# A nanobody against a putative pre-16S rRNA nuclease

A loop tryptophan is the landmark of this site on the putative pre-16S rRNA nuclease of an Acidimicrobiia bacterium. The site also takes in a β-strand rich in hydrophobic residues and parts of neighboring helices.

Target sequence: MTDRRLIGLDMGLRRVGVAVTAGAIALARETVDRDDALKALHDLCDEIDPEWIVVGLPVSLDGSETDSAAEARRFGLDVARGTGRTVVFWDERFTSVMAARELGAAGTTGSRRKAATDQVAAAIVLQAYLDGTRT

Starting nanobody (VHH): QVQLQESGGGLVQSGGSLRLSCAASRNILIFNEMGWYRQAPGNQRELVASITNYGSTNYVDSVKGRFTISRDIAENTVYLQMNSLNPEDTAVYYCKGSQLLPRGPEDYWGKGTQVTVSS

A model of the two together, with the target as the first chain:
């Protein structure tokens, strides 16, 4: 069985966390400014040729659609258009992304903390997707 | 071009069971959501059950506890196990897949399979 080549995204207000697959493992790759994200993703798609892109949806714990989730859905459409790749969404309630963000906030300072947290969150989303879609 | 092919329909007595299959020509994980819809003569097509690419399921109230949607990712197939069937379940059942493509959202439909439940 061939392991999938995927990109995982965690969209924040100003930045996008990016993760990629390495075999069966999701690895944090980078964090990019929201305004630069589509160009960076286009270049990354050329580099790794992903089968599709996974975008996390920050739905609230009670299942209601948040403003952030609506923005993530709109971003997913922009990503599909900008990269030429199929986009799928992952409901973040099925992962420990919130716990990872809390730990990241406690462990570093300033913009380095925020950047590390975003790409780690993307890796957690992508790993949960891989684990939840195993054949 | 994505194709969906339903099978498993037929005639069954009330109280019986059927298992519908929907085979996709592509990896089913490209769909954000797949589902089963049904249409009885003279009625609008209605949702029966759906499953997201991460495995979360949803059911209309009238089938909860009787129907189960599931999938086999390796076989690119989605199933609908229908138990405790009654005549009101008689309909054509359609498989649907929803995909987000670069040109926008797109729905794909199978051609349908007839389910007939006799008294």
């Amino acid at each position: 069985m061939t392991d999938r080549r995927l990109i995982g995204l965690d969209m924040g207000l100003r930045r996008v966390g990016v993760a990629v697959t390495a075999g069966a493992i999701a690895l944090a790759r980078e964090t990019v400014d929201r305004d630069d994200a589509l160009k960076a993703l286009h270049d990354l798609c050329d580099e790794i040729d992903p089968e599709w892109i996974v975008v996390g949806l920050p739905v609230s714990l009670d299942g209601s659609e948040t403003d952030s989730a609506a923005e993530a859905r709109r971003f997913g459409l922009d990503v599909a258009r900008g990269t030429g790749r199929t986009v799928v969404f992952w409901d973040e309630r099925f992962t420990s992304v919130m716990a990872a963000r809390e730990l990241g906030a406690a462990g570093t300072t300033g913009s380095r903390r925020k950047a590390a947290t975003d790409q780690v969150a993307a890796a957690i989303v992508l790993q949960a997707y891989l684990d939840g879609t195993r054949t | 071009q994505v194709q969906l092919q339903e099978s498993g329909g037929g005639l069954v007595q009330s109280g019986g069971s059927l298992r519908l299959s929907c085979a996709a020509s592509r990896n089913i994980l490209i769909f954000n959501e797949m589902g089963w819809y049904r249409q009885a003569p003279g009625n609008q097509r209605e949702l029966v059950a759906s499953i997201t690419n991460y495995g979360s399921t949803n059911y209309v109230d009238s089938v909860k506890g009787r129907f189960t949607i599931s999938r086999d990712i390796a076989e690119n197939t989605v199933y609908l196990q229908m138990n405790s069937l009654n005549p009101e379940d008689t309909a054509v059942y359609y498989c649907k897949g929803s995909q987000l493509l670069p040109r926008g959202p797109e729905d794909y439909w199978g051609k349908g399979t007839q389910v007939t439940v006799s008294s």

All structures and outcomes here are computed, with no experimental confirmation. Numbering is sequential along each chain and follows no antibody scheme. Each mutant is made from, and compared with, the best design so far.

## The edges of CDR1 and CDR2

If the binder carries N27S, does its predicted binding get stronger?

Result: Yes, it does, and N27S is kept. The binder's N27 rests against target W52, which the shorter serine only grazes. The benefit may be indirect: binder N53 gains a hydrogen bond to the backbone of target F89, and binder A74 now meets target T135.

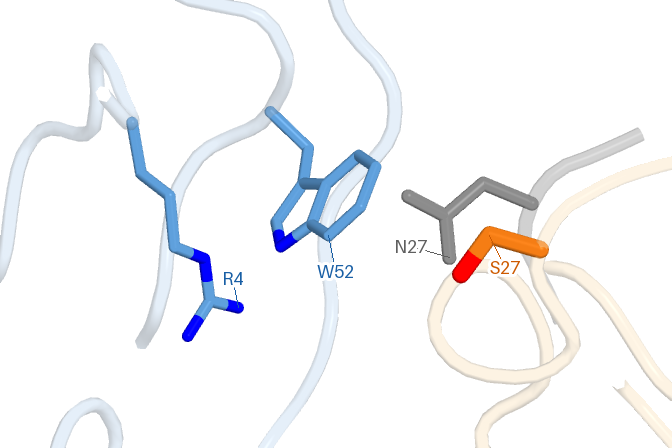
N27S beside target R4 and W52, with the old side chain gray, the new one orange and target residues blue. Throughout, dashed lines are the polar contacts of just the one model drawn; a bond that most other predictions lack is treated as absent in the text.

Is any binding penalty predicted from S56D?

Result: Yes, there is a penalty. Binder S56, in CDR2, has no lasting contact with the target, and the mutant cannot be placed reliably, so contacts do not explain the loss.

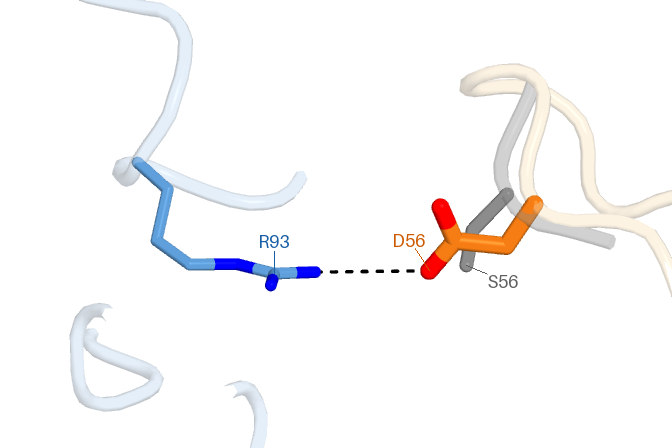
S56D near target R93.

## Hydrophobic contacts across the CDRs

Is P102L a gain-of-affinity mutation in the prediction?

Result: No, it greatly reduces predicted affinity. P102, in the binder's CDR3, lies against target A80, G84 and R85, where a helix gives way to a loop. The leucine mutant has no dependable binding mode, perhaps because the compact, rigid proline shapes CDR3.

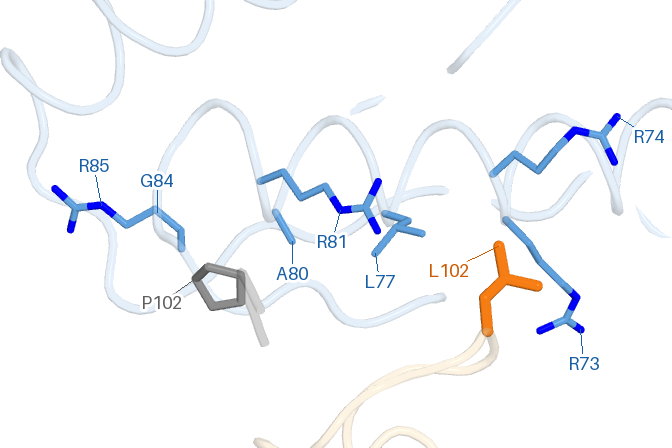
P102L laid onto the earlier pose, near target A80, G84 and R85.

With Y54D, is the binder expected to bind more strongly?

Result: No, it is expected to bind far more weakly. The ring of binder Y54, in CDR2, sits against target W90, D91 and F94. With aspartate the pose becomes uncertain, plausibly because aromatic packing is lost and a negative charge approaches D91.

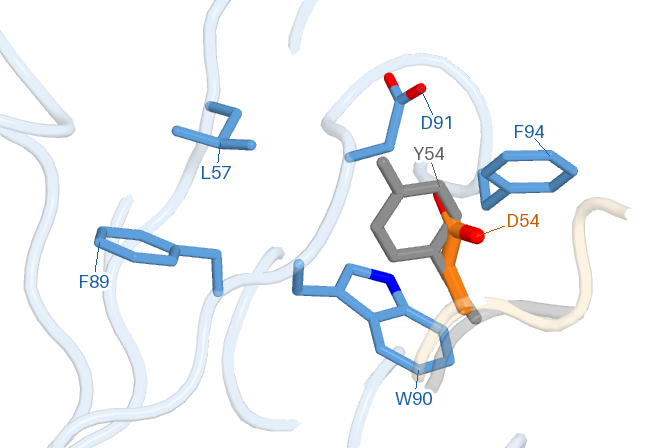
Y54D laid onto the earlier pose, near target W90, D91 and F94.

Is there a computed binding penalty from I30V/Y54D?

Result: Yes, a large one. Valine shortens binder I30, which contacts target W52, while aspartate again removes the CDR2 ring. No convincing complex emerges. Y54D is very damaging alone, so this says little about I30V.

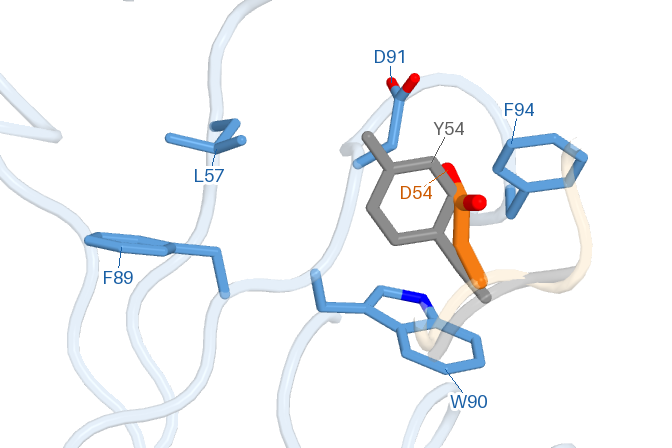
Y54D from I30V/Y54D, laid onto the earlier pose near target W90, D91 and F94.

Does L29F raise modelled affinity?

Result: No, it lowers it sharply. Binder L29, in CDR1, touches target W52 and T133. Phenylalanine is also hydrophobic, yet it leaves the binder's placement unresolved, suggesting that a broad ring fits poorly here.

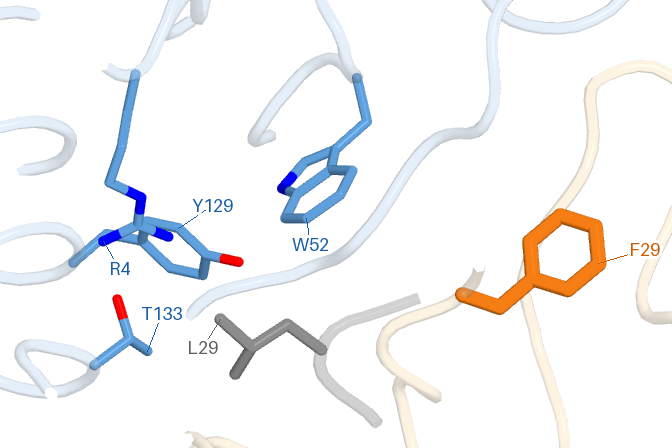
L29F laid onto the earlier pose, among target W52, Y129 and T133.

If the binder carries L100Q, does predicted binding strengthen?

Result: No, it weakens greatly. Binder L100, in CDR3, nestles against target L77, V87 and F89 and forms a backbone-to-backbone hydrogen bond with V87. The mutant finds no reliable pose, probably because a polar amide is ill suited to this oily patch.

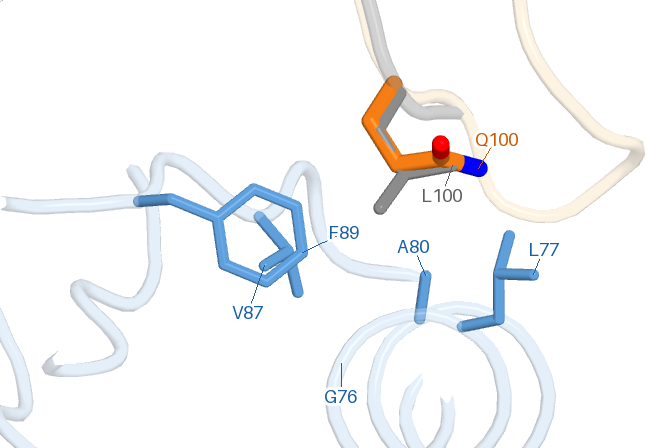
L100Q among target L77, V87 and F89.

Is any binding penalty expected from L29Y?

Result: Yes, a heavy one. Replacing the leucine against target W52 and T133 again leaves the complex uncertain. Tyrosine's hydroxyl offers no rescue, which points to the ring's bulk or shape.

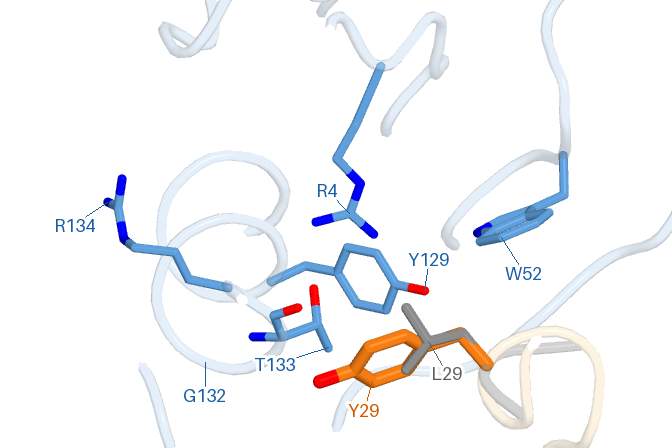
L29Y laid onto the earlier pose, among target W52, Y129 and T133.

Does L29N/L101I bring a predicted gain in affinity?

Result: Yes, predicted affinity improves, and both mutations carry forward. Binder N29 keeps leucine's contacts with target W52 and T133 and adds hydrogen bonds, from its backbone to target Y129 and from its side chain to the T133 backbone. Binder position 101 only brushes target A80 and T86, before and after.

Elsewhere, binder N53 gains packing against target W90, while binder Q99 loses packing against T86. The new hydrogen bonds are a plausible source of the gain, but neither mutation is tested alone.

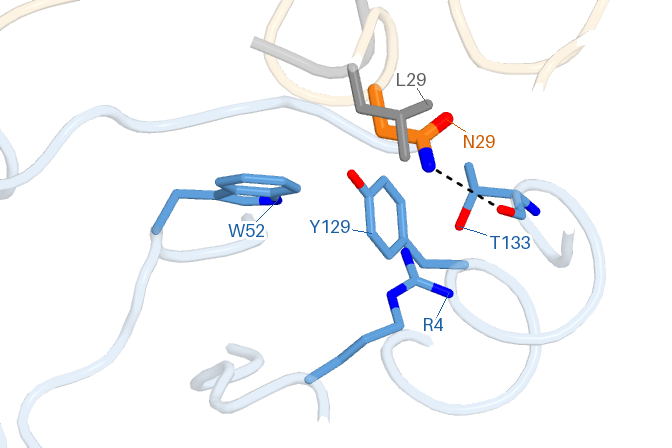
L29N among target W52, Y129 and T133.

With L100R, does modelled binding get stronger?

Result: No, it gets much weaker. Binder L100 now contacts target G76 as well as L77, V87 and F89, whereas arginine yields no trustworthy arrangement. As with glutamine, burying a polar group here seems costly.

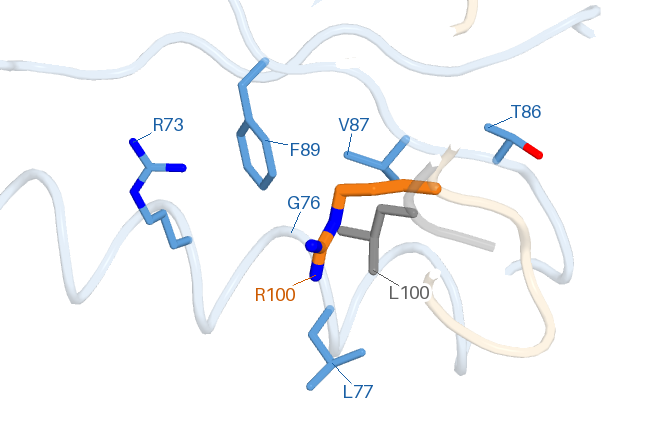
L100R laid onto the earlier pose, near target G76, L77, V87 and F89.

## The charged rim beside CDR1

Does S27R carry a predicted binding penalty?

Result: Yes, a large one. Binder S27 scarcely reaches target W52. Arginine forms a salt bridge with target E51 but also approaches the positive target R4, and binder N29 loses its hydrogen bond to target T133. Repulsion and that lost bond may outweigh the salt bridge.

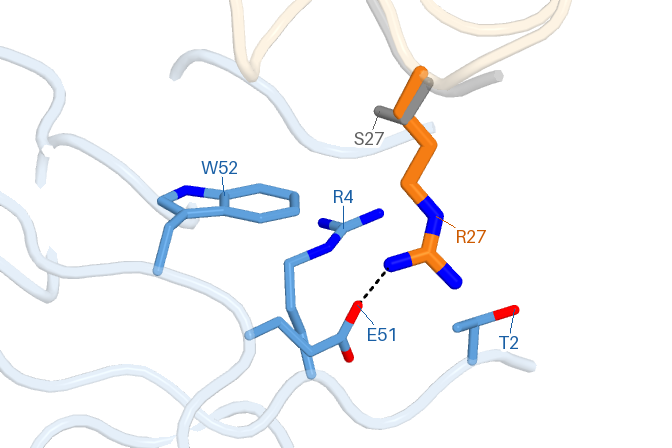
S27R near target R4, E51 and W52.

## The target strand and its flanks

Is N53W predicted to increase affinity?

Result: No, predicted affinity falls steeply. Binder N53, in CDR2, hydrogen-bonds to the backbone of target F89 and leans on W90. The mutant adopts a different pose: W53 takes the target's G76, L77, V87 and F89 patch, previously used by binder L100, and its backbone bonds to target R73. These contacts apparently cannot replace the original arrangement.

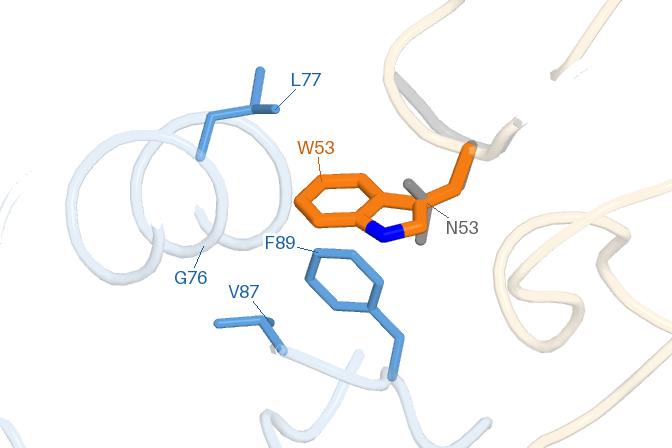
N53W near target G76, L77, V87 and F89, with the old binder laid onto the new pose.

If the binder carries I30T/P102F, is stronger binding expected?

Result: No, predicted binding weakens. Binder T30 keeps isoleucine's contact with target W52 but loses the one with T86. Binder F102 only skims target A80, R81 and G84, whereas proline sits closely against A80, G84 and R85. Binder N53 also loses its packing against target W90. Looser packing may be responsible, through either mutation or both.

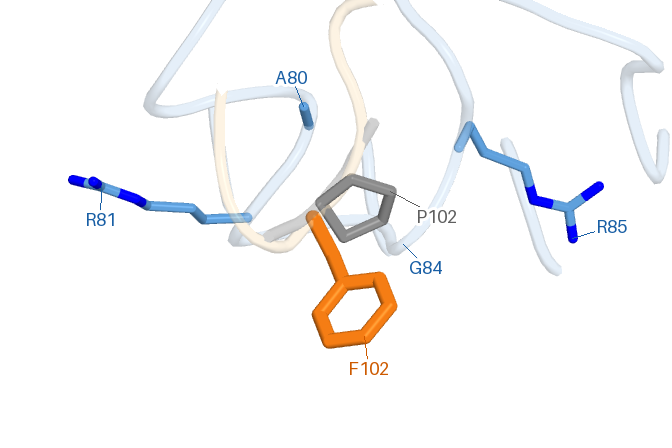
P102F near target A80, R81, G84 and R85.

Is there a modelled binding penalty from N53Q?

Result: Yes, a severe one. Glutamine keeps the amide but adds a methylene, and the binder can no longer be placed with confidence. The hydrogen bond to the target's F89 backbone may need asparagine's exact reach, which tryptophan also lacks.

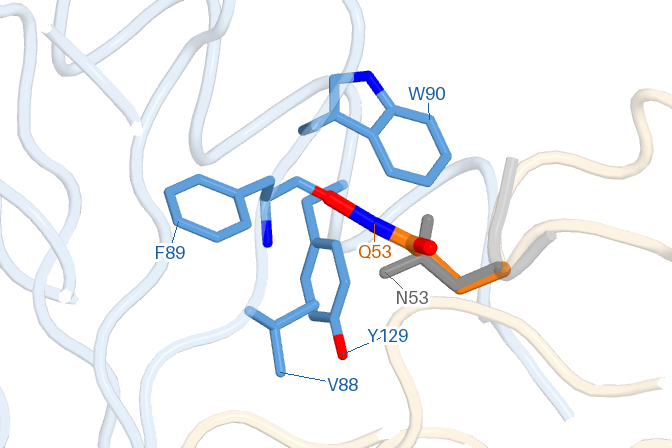
N53Q beside target V88, F89 and W90.

Does N32R improve computed affinity?

Result: No, it cuts it sharply. Binder N32, in CDR1, hydrogen-bonds to the backbone of target V87 and F89 and rests on V88. The mutant's pose is unreliable, and arginine is probably too long to reproduce this close fit along the strand.

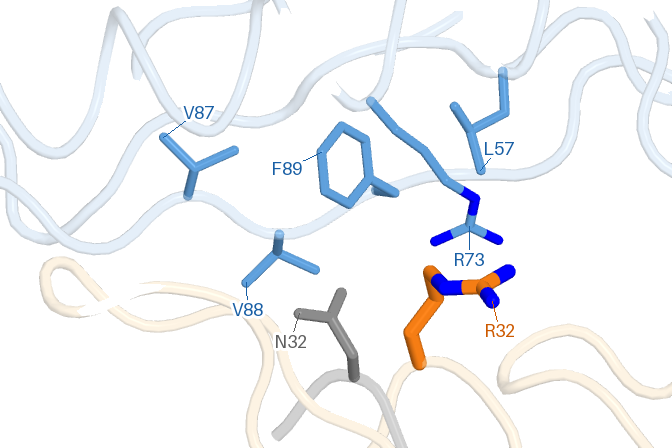
N32R beside target V87, V88 and F89.

With I101S, does predicted binding get stronger?

Result: Yes, it does, and I101S is kept. Both side chains make only glancing contact with target A80 and T86. However, binder Q99 regains a hydrogen bond and packing with T86, while binder P102 loses its contact with A80. A small polar residue may let CDR3 settle more favorably.

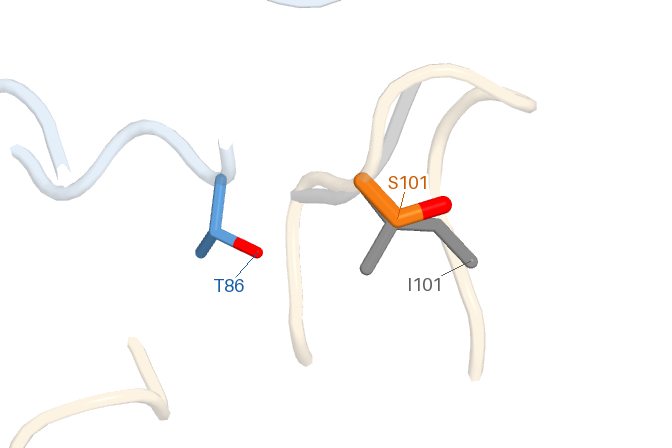
I101S near target T86.

## CDR1 and the target's C-terminal helix

Is any binding penalty predicted from N29Y?

Result: Yes, a large one. Binder Y29 lies against target W90, Y129, G132 and T133 and hydrogen-bonds to the G132 backbone. It gives up asparagine's contact with target W52 and its bonds to Y129 and T133, and binder Q99 loses its bond to target T86. Again, an aromatic ring seems too bulky for the spot beside W52.

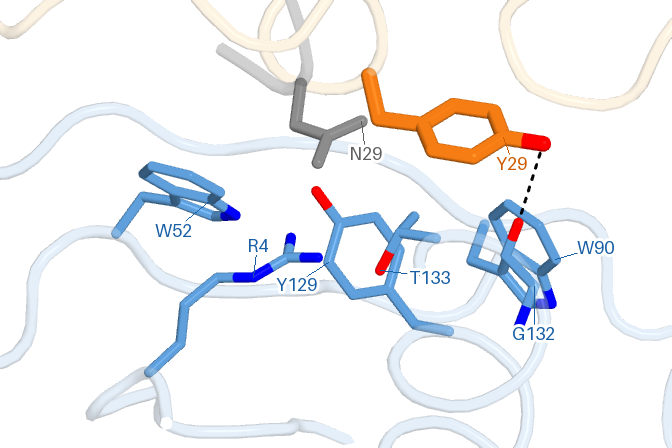
N29Y among target W52, W90, Y129, G132 and T133.

## The whole interface

The best design overall carries N27S/L29N/L101S. It is predicted to bind far better than the starting nanobody, and its interface is modelled with confidence.

Final sequence: QVQLQESGGGLVQSGGSLRLSCAASRSINIFNEMGWYRQAPGNQRELVASITNYGSTNYVDSVKGRFTISRDIAENTVYLQMNSLNPEDTAVYYCKGSQLSPRGPEDYWGKGTQVTVSS

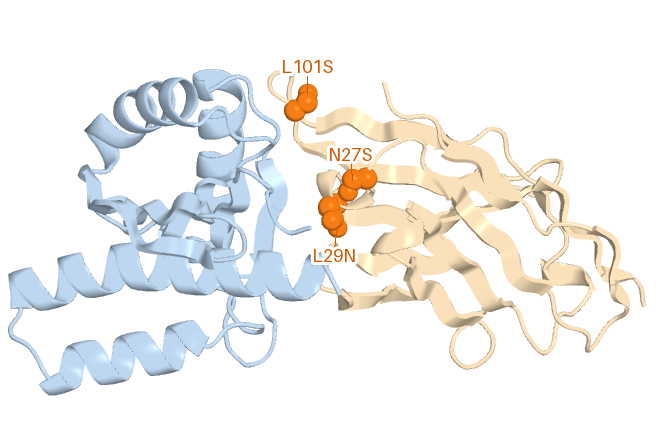
The final complex, with the target pale blue, the binder pale orange and side chains that differ from the start as orange spheres.

What does this target want from a binder?

The predictions favor short amides at binder positions 32 and 53, hydrogen-bonded to the backbone of the target strand. On either side they favor hydrophobic packing: leucine at 100 against target L77, V87 and F89, and tyrosine at 54 against target W90 and F94.

Beside target W52, the favored design has isoleucine at 30 and a compact, hydrogen-bonding asparagine at 29. Binder Q99 and P102 cover the target loop from G84 to T86, and a small serine suits the peripheral binder positions 27 and 101.

In the binder, the predictions disfavor aromatic rings at 29, polar or charged groups at 100, aspartate at 54 or 56, larger side chains at 32, 53 or 102, and arginine at 27, close to target R4.